# Nanobody design against an archaeal DUF59 domain-containing protein

Target, a DUF59 domain-containing protein from Archaea: MSTEQVDVREVQRQVSKVVDPEIGMPIVEMNLIDKLDIKGGEVDVEYHATTQYCPPVFALKISQDIRDGLMQVKGVNSVKVVVTGHYFADAINRQVNKPSTDQGAPPAEAPKQ

Starting nanobody, numbered sequentially along the chain: QVQLQESGGGLVQAGGSLRLSCTASGRTLSDYVVGWFRQAPGKDREFVAAIDLLIDLTDNAGSVKGRFTISRDNAKNTVYLQMNSLKPEDTAVYYCAAIDALRRGGYDDFDYWGQGTQVTVSS

Folding the sequences together gives this model.
């Protein structure tokens, strides 16, 4: 168990690496992040979709990338990611924030080619 | 290229159940998001439920949560809306709509729409 203080700069750096998979642009440059809150070992991130019709697979990917990137930061014990402004927001949020007993592979499948 | 046909609408008493079907032709729905929308006279069209068939993700509007269930039958290229515990305020024309789940550039609205089926719930 880590008792290290969470480095805010490292949290911000990890979030800055997350890109919109459709556009390839960092979501921070698209001004999508609405909340980034650090309390002890817990990090809460809220962001909004650019449109409520954004393909759900891409929105799910963004949420998963935020969670996975932040879980790599020393001192972070849990991450909550909330997307808003999307038809599938509730389903995406439930999937990304599942209780830890089922934490593992994300449910999203790769897009067909 | 995708044609959608709704069926299953009709008149039902409050508390009753109805199952709507949305059958596609032209292409399989397996890579599509399919949504159900409804519009009552004098009101804006509202979202009811959707299923992303590529990743098996479903969601419902809050007003119908617990009462309506969206599902699929791949062999029939069909999406269903099971409507239980119907109320008079559920009275509307119900439309199914579809869009490619991977459509690049986002989308402002669904690309393909059925013609709608009337649901009337009597008190």
């Amino acid at each position: 168990m880590s008792t290290e203080q969470v480095d805010v700069r490292e949290v911000q750096r990890q979030v800055s690496k997350v890109v919109d998979p459709e556009i390839g642009m960092p979501i921070v440059e698209m001004n999508l992040i609405d909340k980034l809150d650090i309390k002890g070992g817990e990090v809460d991130v809220e962001y909004h979709a650019t449109t409520q019709y954004c393909p759900p697979v891409f929105a799910l990917k963004i949420s998963q990338d935020i969670r996975d990137g932040l879980m790599q930061v020393k001192g972070v014990n849990s991450v909550k990611v909330v997307v808003t402004g999307h038809y599938f927001a509730d389903a995406i949020n439930r999937q990304v924030n599942k209780p830890s007993t089922d934490q593992g592979a994300p449910p999203a499948e790769a897009p067909k080619q | 290229q995708v044609q959608l046909q709704e069926s299953g609408g009709g008149l039902v008493q409050a508390g009753g159940s109805l199952r709507l079907s949305c059958t596609a032709s032209g292409r399989t729905l397996s890579d599509y998001v399919v949504g159900w929308f409804r519009q009552a006279p004098g009101k804006d069209r509202e979202f009811v439920a959707a299923i992303d068939l590529l990743i098996d993700l479903t969601d419902n509007a809050g007003s119908v949560k617990g009462r309506f269930t969206i599902s699929r039958d791949n062999a029939k290229n069909t999406v269903y809306l099971q409507m239980n515990s119907l109320k008079p305020e559920d009275t509307a024309v119900y439309y199914c709509a579809a869009i490619d789940a991977l459509r690049r550039g986002g989308y402002d609205d669904f690309d393909y729409w059925g013609q709608g089926t009337q649901v009337t719930v009597s008190s």

All structures and outcomes here were predicted rather than measured, and may not reflect real binding.

## CDR2 and CDR3 of the binder

Round 1 changed the binder's Thr58 to Ser in CDR2. The starting design had no reliable placement on the target, so Thr58 had no known contacts. Per the model, the change probably enhanced recognition greatly, and this variant became the parent sequence. Ser58 only grazed the target's Phe88, Ala91 and Arg94, so removing threonine's β-branch may have helped the loop settle.

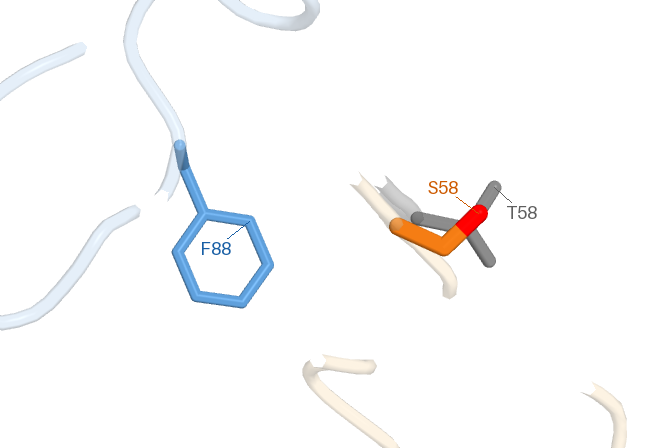
Thr58 to Ser beside the target's Phe88, with the old side chain gray, the new one orange and target residues blue. Throughout, dashed lines are the polar contacts of just the one model drawn; the text counts only contacts that most of the models share.

Round 2 combined Leu57 to Val in CDR2 with Ala101 to Met in CDR3. Leu57 had packed against the target's Phe88 and Ala91, while Ala101 had brushed its Tyr53, Pro55 and Pro56. When the pair was modeled, the complex was severely destabilized, and both changes were dropped. No dependable binding mode remained. Valine may have been too short or methionine too bulky.

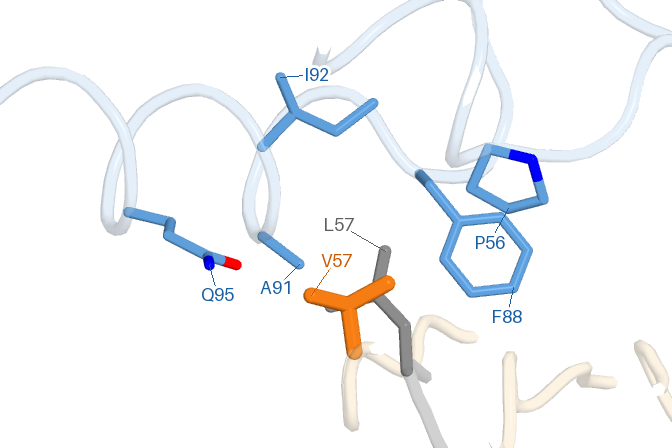
Leu57 to Val, with the target's Pro56, Phe88, Ala91, Ile92 and Gln95.

Round 3 changed Ile99 to Pro and Phe110 to Met, both in CDR3. Each had rested on the target's Tyr53, and Phe110 also on its Tyr87. The pair sharply weakened the predicted interaction and was discarded. The model could no longer place the binder with confidence. Proline may have distorted the loop, or methionine may have replaced the aromatic ring poorly.

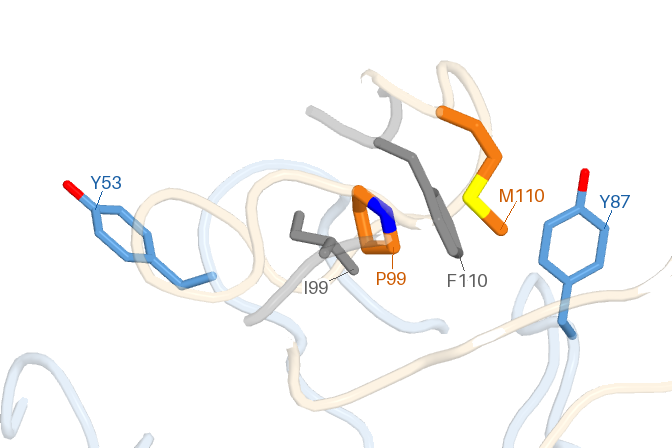
Ile99 to Pro and Phe110 to Met, with the target's Tyr53 and Tyr87.

Round 4 paired Ala50 to Trp in CDR2 with Arg104 to Tyr in CDR3. Ala50 had lain against the target's Phe88, and Arg104 had hydrogen-bonded to the backbone of its Glu22. Predicted binding went essentially nowhere, so the parent sequence stayed. In a shifted pose, Trp50 covered Tyr87 and Phe88, while Tyr104 hydrogen-bonded to Glu22 and packed against it, Thr51, Tyr53, Cys54 and Pro55. CDR2 gained further contacts, but the binder's Val33 lost Tyr53, Pro56 and Phe88, which may have offset the gains.

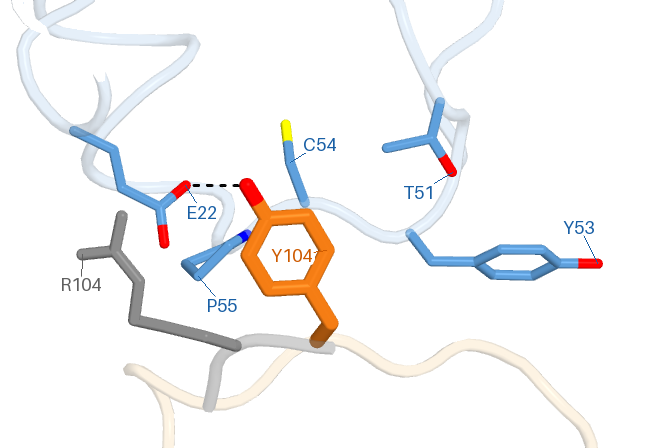
Arg104 to Tyr, with the old binder laid onto the new pose beside the target's Glu22, Thr51, Tyr53, Cys54 and Pro55.

## The binder's aspartates and their neighbors

Round 5 changed Asp52 to Glu and Asp59 to Ser in CDR2. Asp52 had packed on the target's Pro56 and Phe88. Asp59 had touched Phe88, Asp90 and Ala91 and hydrogen-bonded to the backbone of Ala89, Asp90 and Ala91, despite sharing Asp90's charge. The variant showed a large loss in computed affinity and was rejected. Its placement became uncertain. Those three target residues begin a helix, where exposed backbone NH groups suit a carboxylate, so losing Asp59 was a plausible cause, though the longer Glu52 could also have contributed.

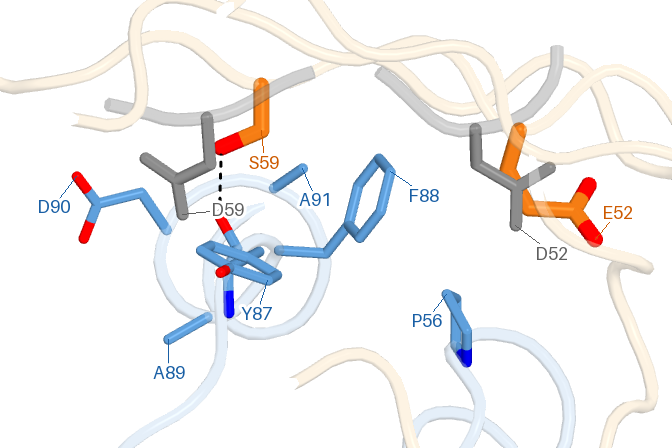
Asp52 to Glu and Asp59 to Ser, with the target's Pro56 and Tyr87 through Ala91.

Round 6 changed Asp100 to Glu in CDR3, where the aspartate had just reached the target's Tyr53. According to the model, recognition probably stayed intact, and the parent sequence was retained. Glu100 made no lasting contact, and the binder's Val33 and Ile99 came away from Tyr53, suggesting that these contacts mattered little.

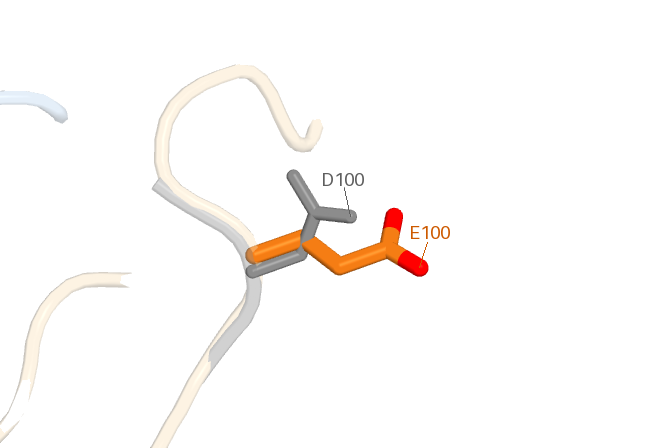
Asp100 to Glu, with no target residue near enough to be drawn.

Round 7 changed Ile55 to Val in CDR2. The isoleucine had sat against the target's Pro56 and Val57. When this was modeled, the complex was destabilized, and Ile55 was kept. The variant had no trustworthy pose. With one carbon fewer, valine probably covered that nonpolar patch less well.

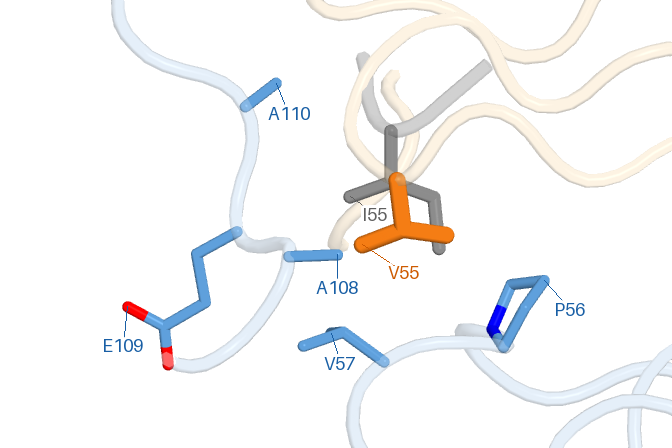
Ile55 to Val, with the target's Pro56, Val57 and Ala108 through Ala110.

Round 8 changed Tyr107 to Ser and Asp108 to Ser in CDR3. Tyr107 had skimmed the target's Thr51 and Tyr53, and Asp108 had packed on Thr51. Together the changes strengthened the predicted interaction, and both entered the parent sequence. The backbone of Ser107 hydrogen-bonded to Thr51 and Ser108 lightly touched Tyr53, while the binder's Val33 and Ile99 lost their packing on Tyr53. Smaller side chains may have let the loop approach Thr51, but neither change was tested alone.

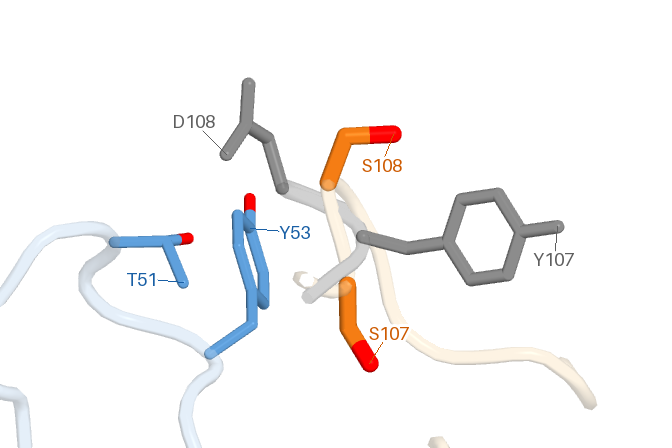
Tyr107 to Ser and Asp108 to Ser, with the target's Thr51 and Tyr53.

Round 9 changed Asp59 to Phe. In the parent sequence, the aspartate had packed on the target's Phe88, Asp90 and Ala91 and hydrogen-bonded to the backbone of the latter two. The change pushed predicted binding steeply downward and was dropped. No convincing pose was found. Phenylalanine is bulky and cannot accept those bonds, which supported the idea that capping the helix outweighed repulsion from Asp90.

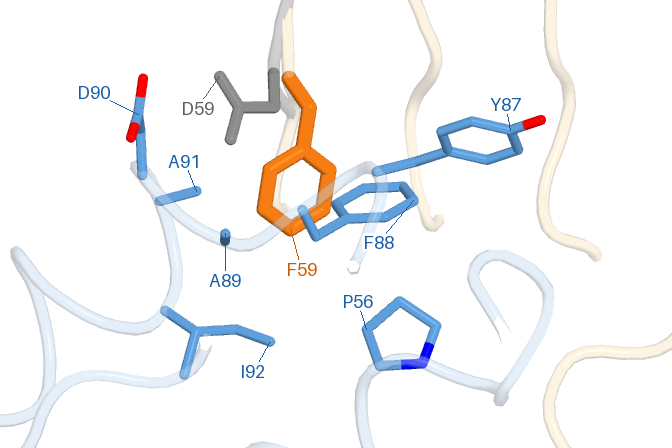
Asp59 to Phe, laid onto the earlier design's pose, with the target's Pro56 and Tyr87 through Ile92.

Round 10 combined Asp56 to Trp in CDR2 with Gly106 to His in CDR3. Asp56 had barely reached the target's Glu109, and the backbone of Gly106 had hydrogen-bonded to its Glu22. Computed affinity fell heavily, and neither change was kept. Trp56 lay against the target's Pro111, while His106 hydrogen-bonded to Thr50 and packed on Thr50 and Thr51. These added contacts did not explain the loss, although the Glu22 bond or glycine's flexibility may have been missed.

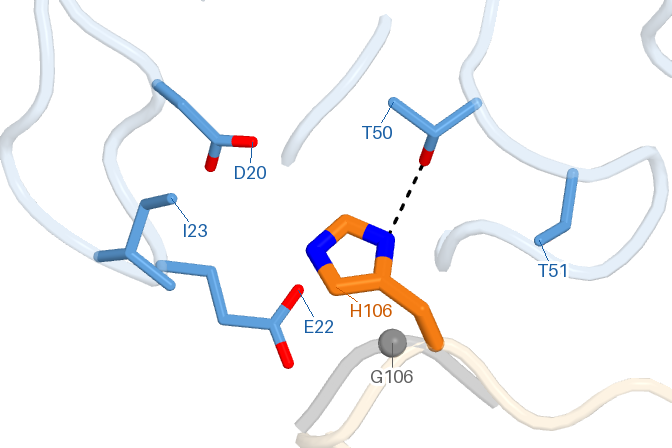
Gly106 to His, with the target's Asp20, Glu22, Ile23, Thr50 and Thr51.

Round 11 changed Leu57 to Pro and Phe110 to Ser. Leu57 had rested on the target's Phe88 and Ala91, and Phe110 on its Tyr53 and Tyr87. Per the model, the pair probably impaired recognition severely, and it was set aside. The binder lacked a reliable placement. Both changes removed a large nonpolar side chain from an aromatic surface, so either could have been responsible.

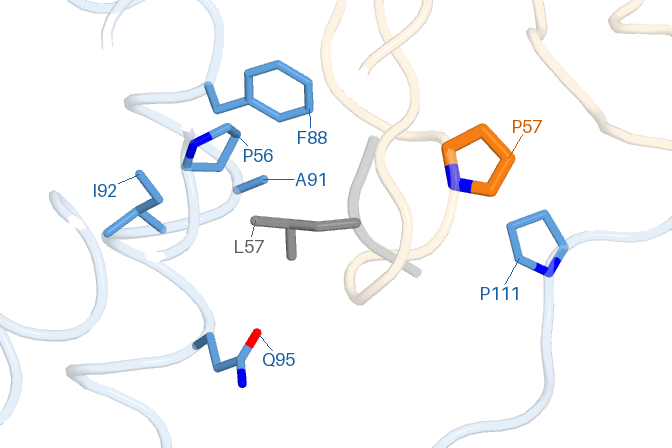
Leu57 to Pro, laid onto the earlier design's pose, with the target's Pro56, Phe88, Ala91, Ile92 and Gln95.

## CDR3 near the target's Tyr53 and Phe58

Round 12 changed the binder's Asp109 to Gly, at a position only glancing the target's Tyr53. The modeled complex was stabilized, and Gly109 joined the parent sequence. It still only grazed Tyr53, but the pose shifted. The binder's Arg104 gave up Phe58 and its bonds to the backbone of Pro21 and Glu22, instead hydrogen-bonding to Thr50 and packing on Thr51. The binder's Gly105 also gained a backbone-to-backbone hydrogen bond with Tyr53. Glycine probably freed CDR3 to reseat itself.

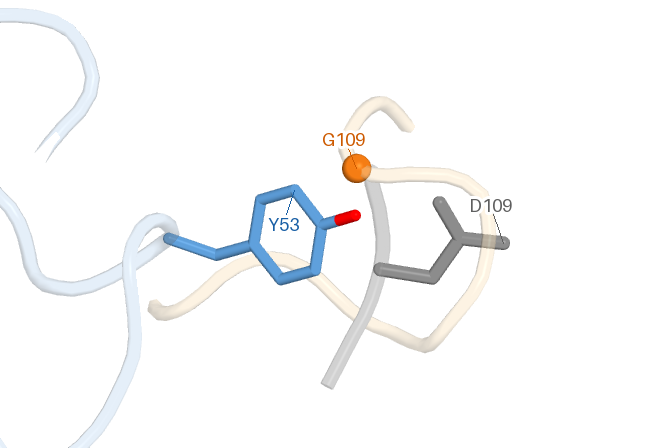
Asp109 to Gly, with the target's Tyr53.

Round 13 changed Leu102 to Lys in CDR3, where the leucine had leaned on the target's Phe58. This left the predicted interaction about the same, and Leu102 stayed. Lys102 also packed on Phe58, its hydrocarbon stem presumably standing in for leucine.

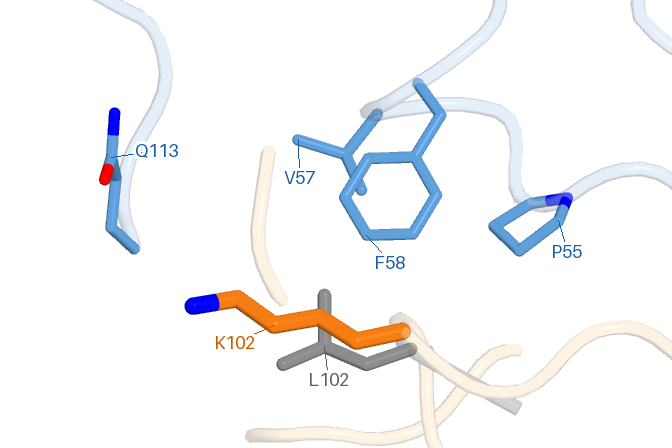
Leu102 to Lys, with the target's Pro55, Val57, Phe58 and Gln113.

## CDR2 around the target's Phe88

Round 14 changed Asp52 to Thr. The aspartate had packed against the target's Pro56 and Phe88. The change moved predicted binding downward and was not kept. Thr52 held both contacts, while the binder's Val33 and Ala50 gained Tyr87 and its Phe37 gained Tyr53. The contacts therefore did not account for the decline, and aspartate may instead have supported the shape of CDR2.

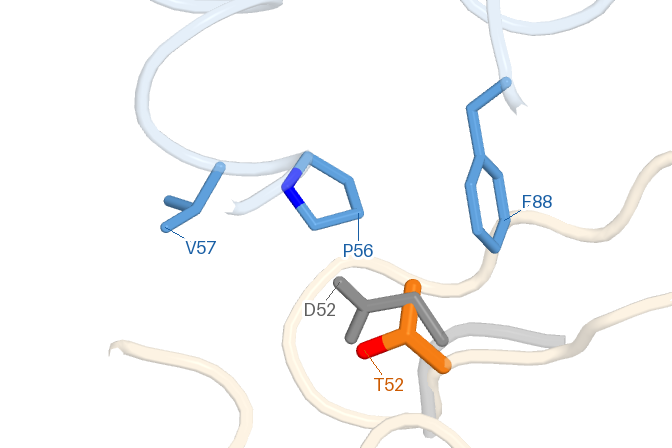
Asp52 to Thr, with the target's Pro56, Val57 and Phe88.

Round 15 changed Ser58 to Met, where the serine had lightly touched the target's Phe88, Ala91 and Arg94. The variant showed a gain in computed affinity and became the parent sequence. Met58 made the same slight contacts, and the binder's Ala50 picked up Tyr87. The benefit was probably indirect. Both serine and methionine lack the original threonine's β-branch, but why methionine outdid serine was unclear.

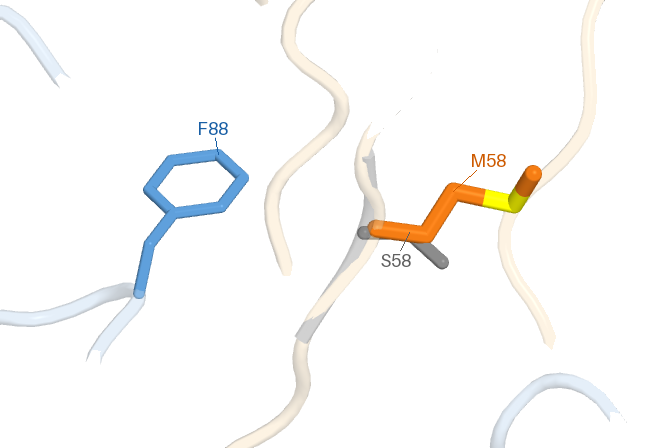
Ser58 to Met, with the target's Phe88.

Round 16 changed Leu57 to Ile, with the leucine again starting against the target's Phe88 and Ala91. In the model, this probably impaired recognition, so Leu57 remained. Ile57 touched the same two residues, suggesting that shape mattered: branching next to the backbone may have fitted less well, as it may have with valine earlier.

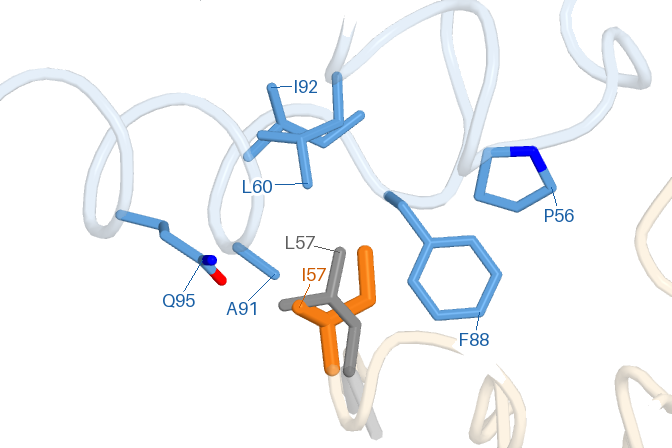
Leu57 to Ile, with the target's Pro56, Leu60, Phe88, Ala91, Ile92 and Gln95.

## The whole interface

The best design came from round 15 and carried Thr58 to Met, Tyr107 to Ser, Asp108 to Ser and Asp109 to Gly. It was predicted to bind far better than the start, with a confidently modeled interface.

Final nanobody: QVQLQESGGGLVQAGGSLRLSCTASGRTLSDYVVGWFRQAPGKDREFVAAIDLLIDLMDNAGSVKGRFTISRDNAKNTVYLQMNSLKPEDTAVYYCAAIDALRRGGSSGFDYWGQGTQVTVSS

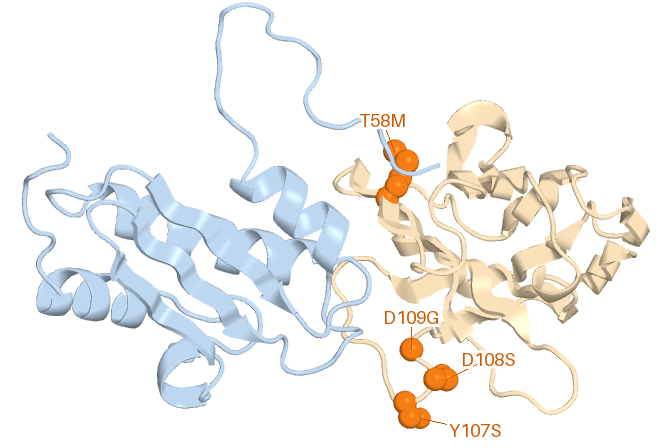
The final complex, with the target pale blue, the binder pale orange and side chains that differ from the start as orange spheres.

The predictions favored nonpolar cover for the target's Pro56, Val57, Tyr87, Phe88 and Ala91, supplied by the binder's Val33, Phe47, Ala50, Ile55 and Leu57. Fit appeared exacting, since even Ile55 to Val and Leu57 to Ile fared worse. Aspartate was preferred at binder positions 52 and 59, with Asp59 capping the target's helix while framework Lys65 formed a salt bridge with its Asp90. Position 58 did best with methionine.

In CDR3, the predictions favored small, uncharged residues at 107 to 109. With these in place, Gly105 bonded to the backbone of the target's Tyr53, and Arg104 formed a salt bridge with Glu22 and a hydrogen bond with Thr50. Phe110 lay against the target's Tyr53 and Tyr87 and looked worth keeping, though it was never changed alone. Position 102 accepted leucine or lysine against the target's Phe58.

The model's results argued against replacing Asp52 or Asp59, shortening Ile55, putting β-branched residues at 57 or 58, and adding bulk merely to gain contacts.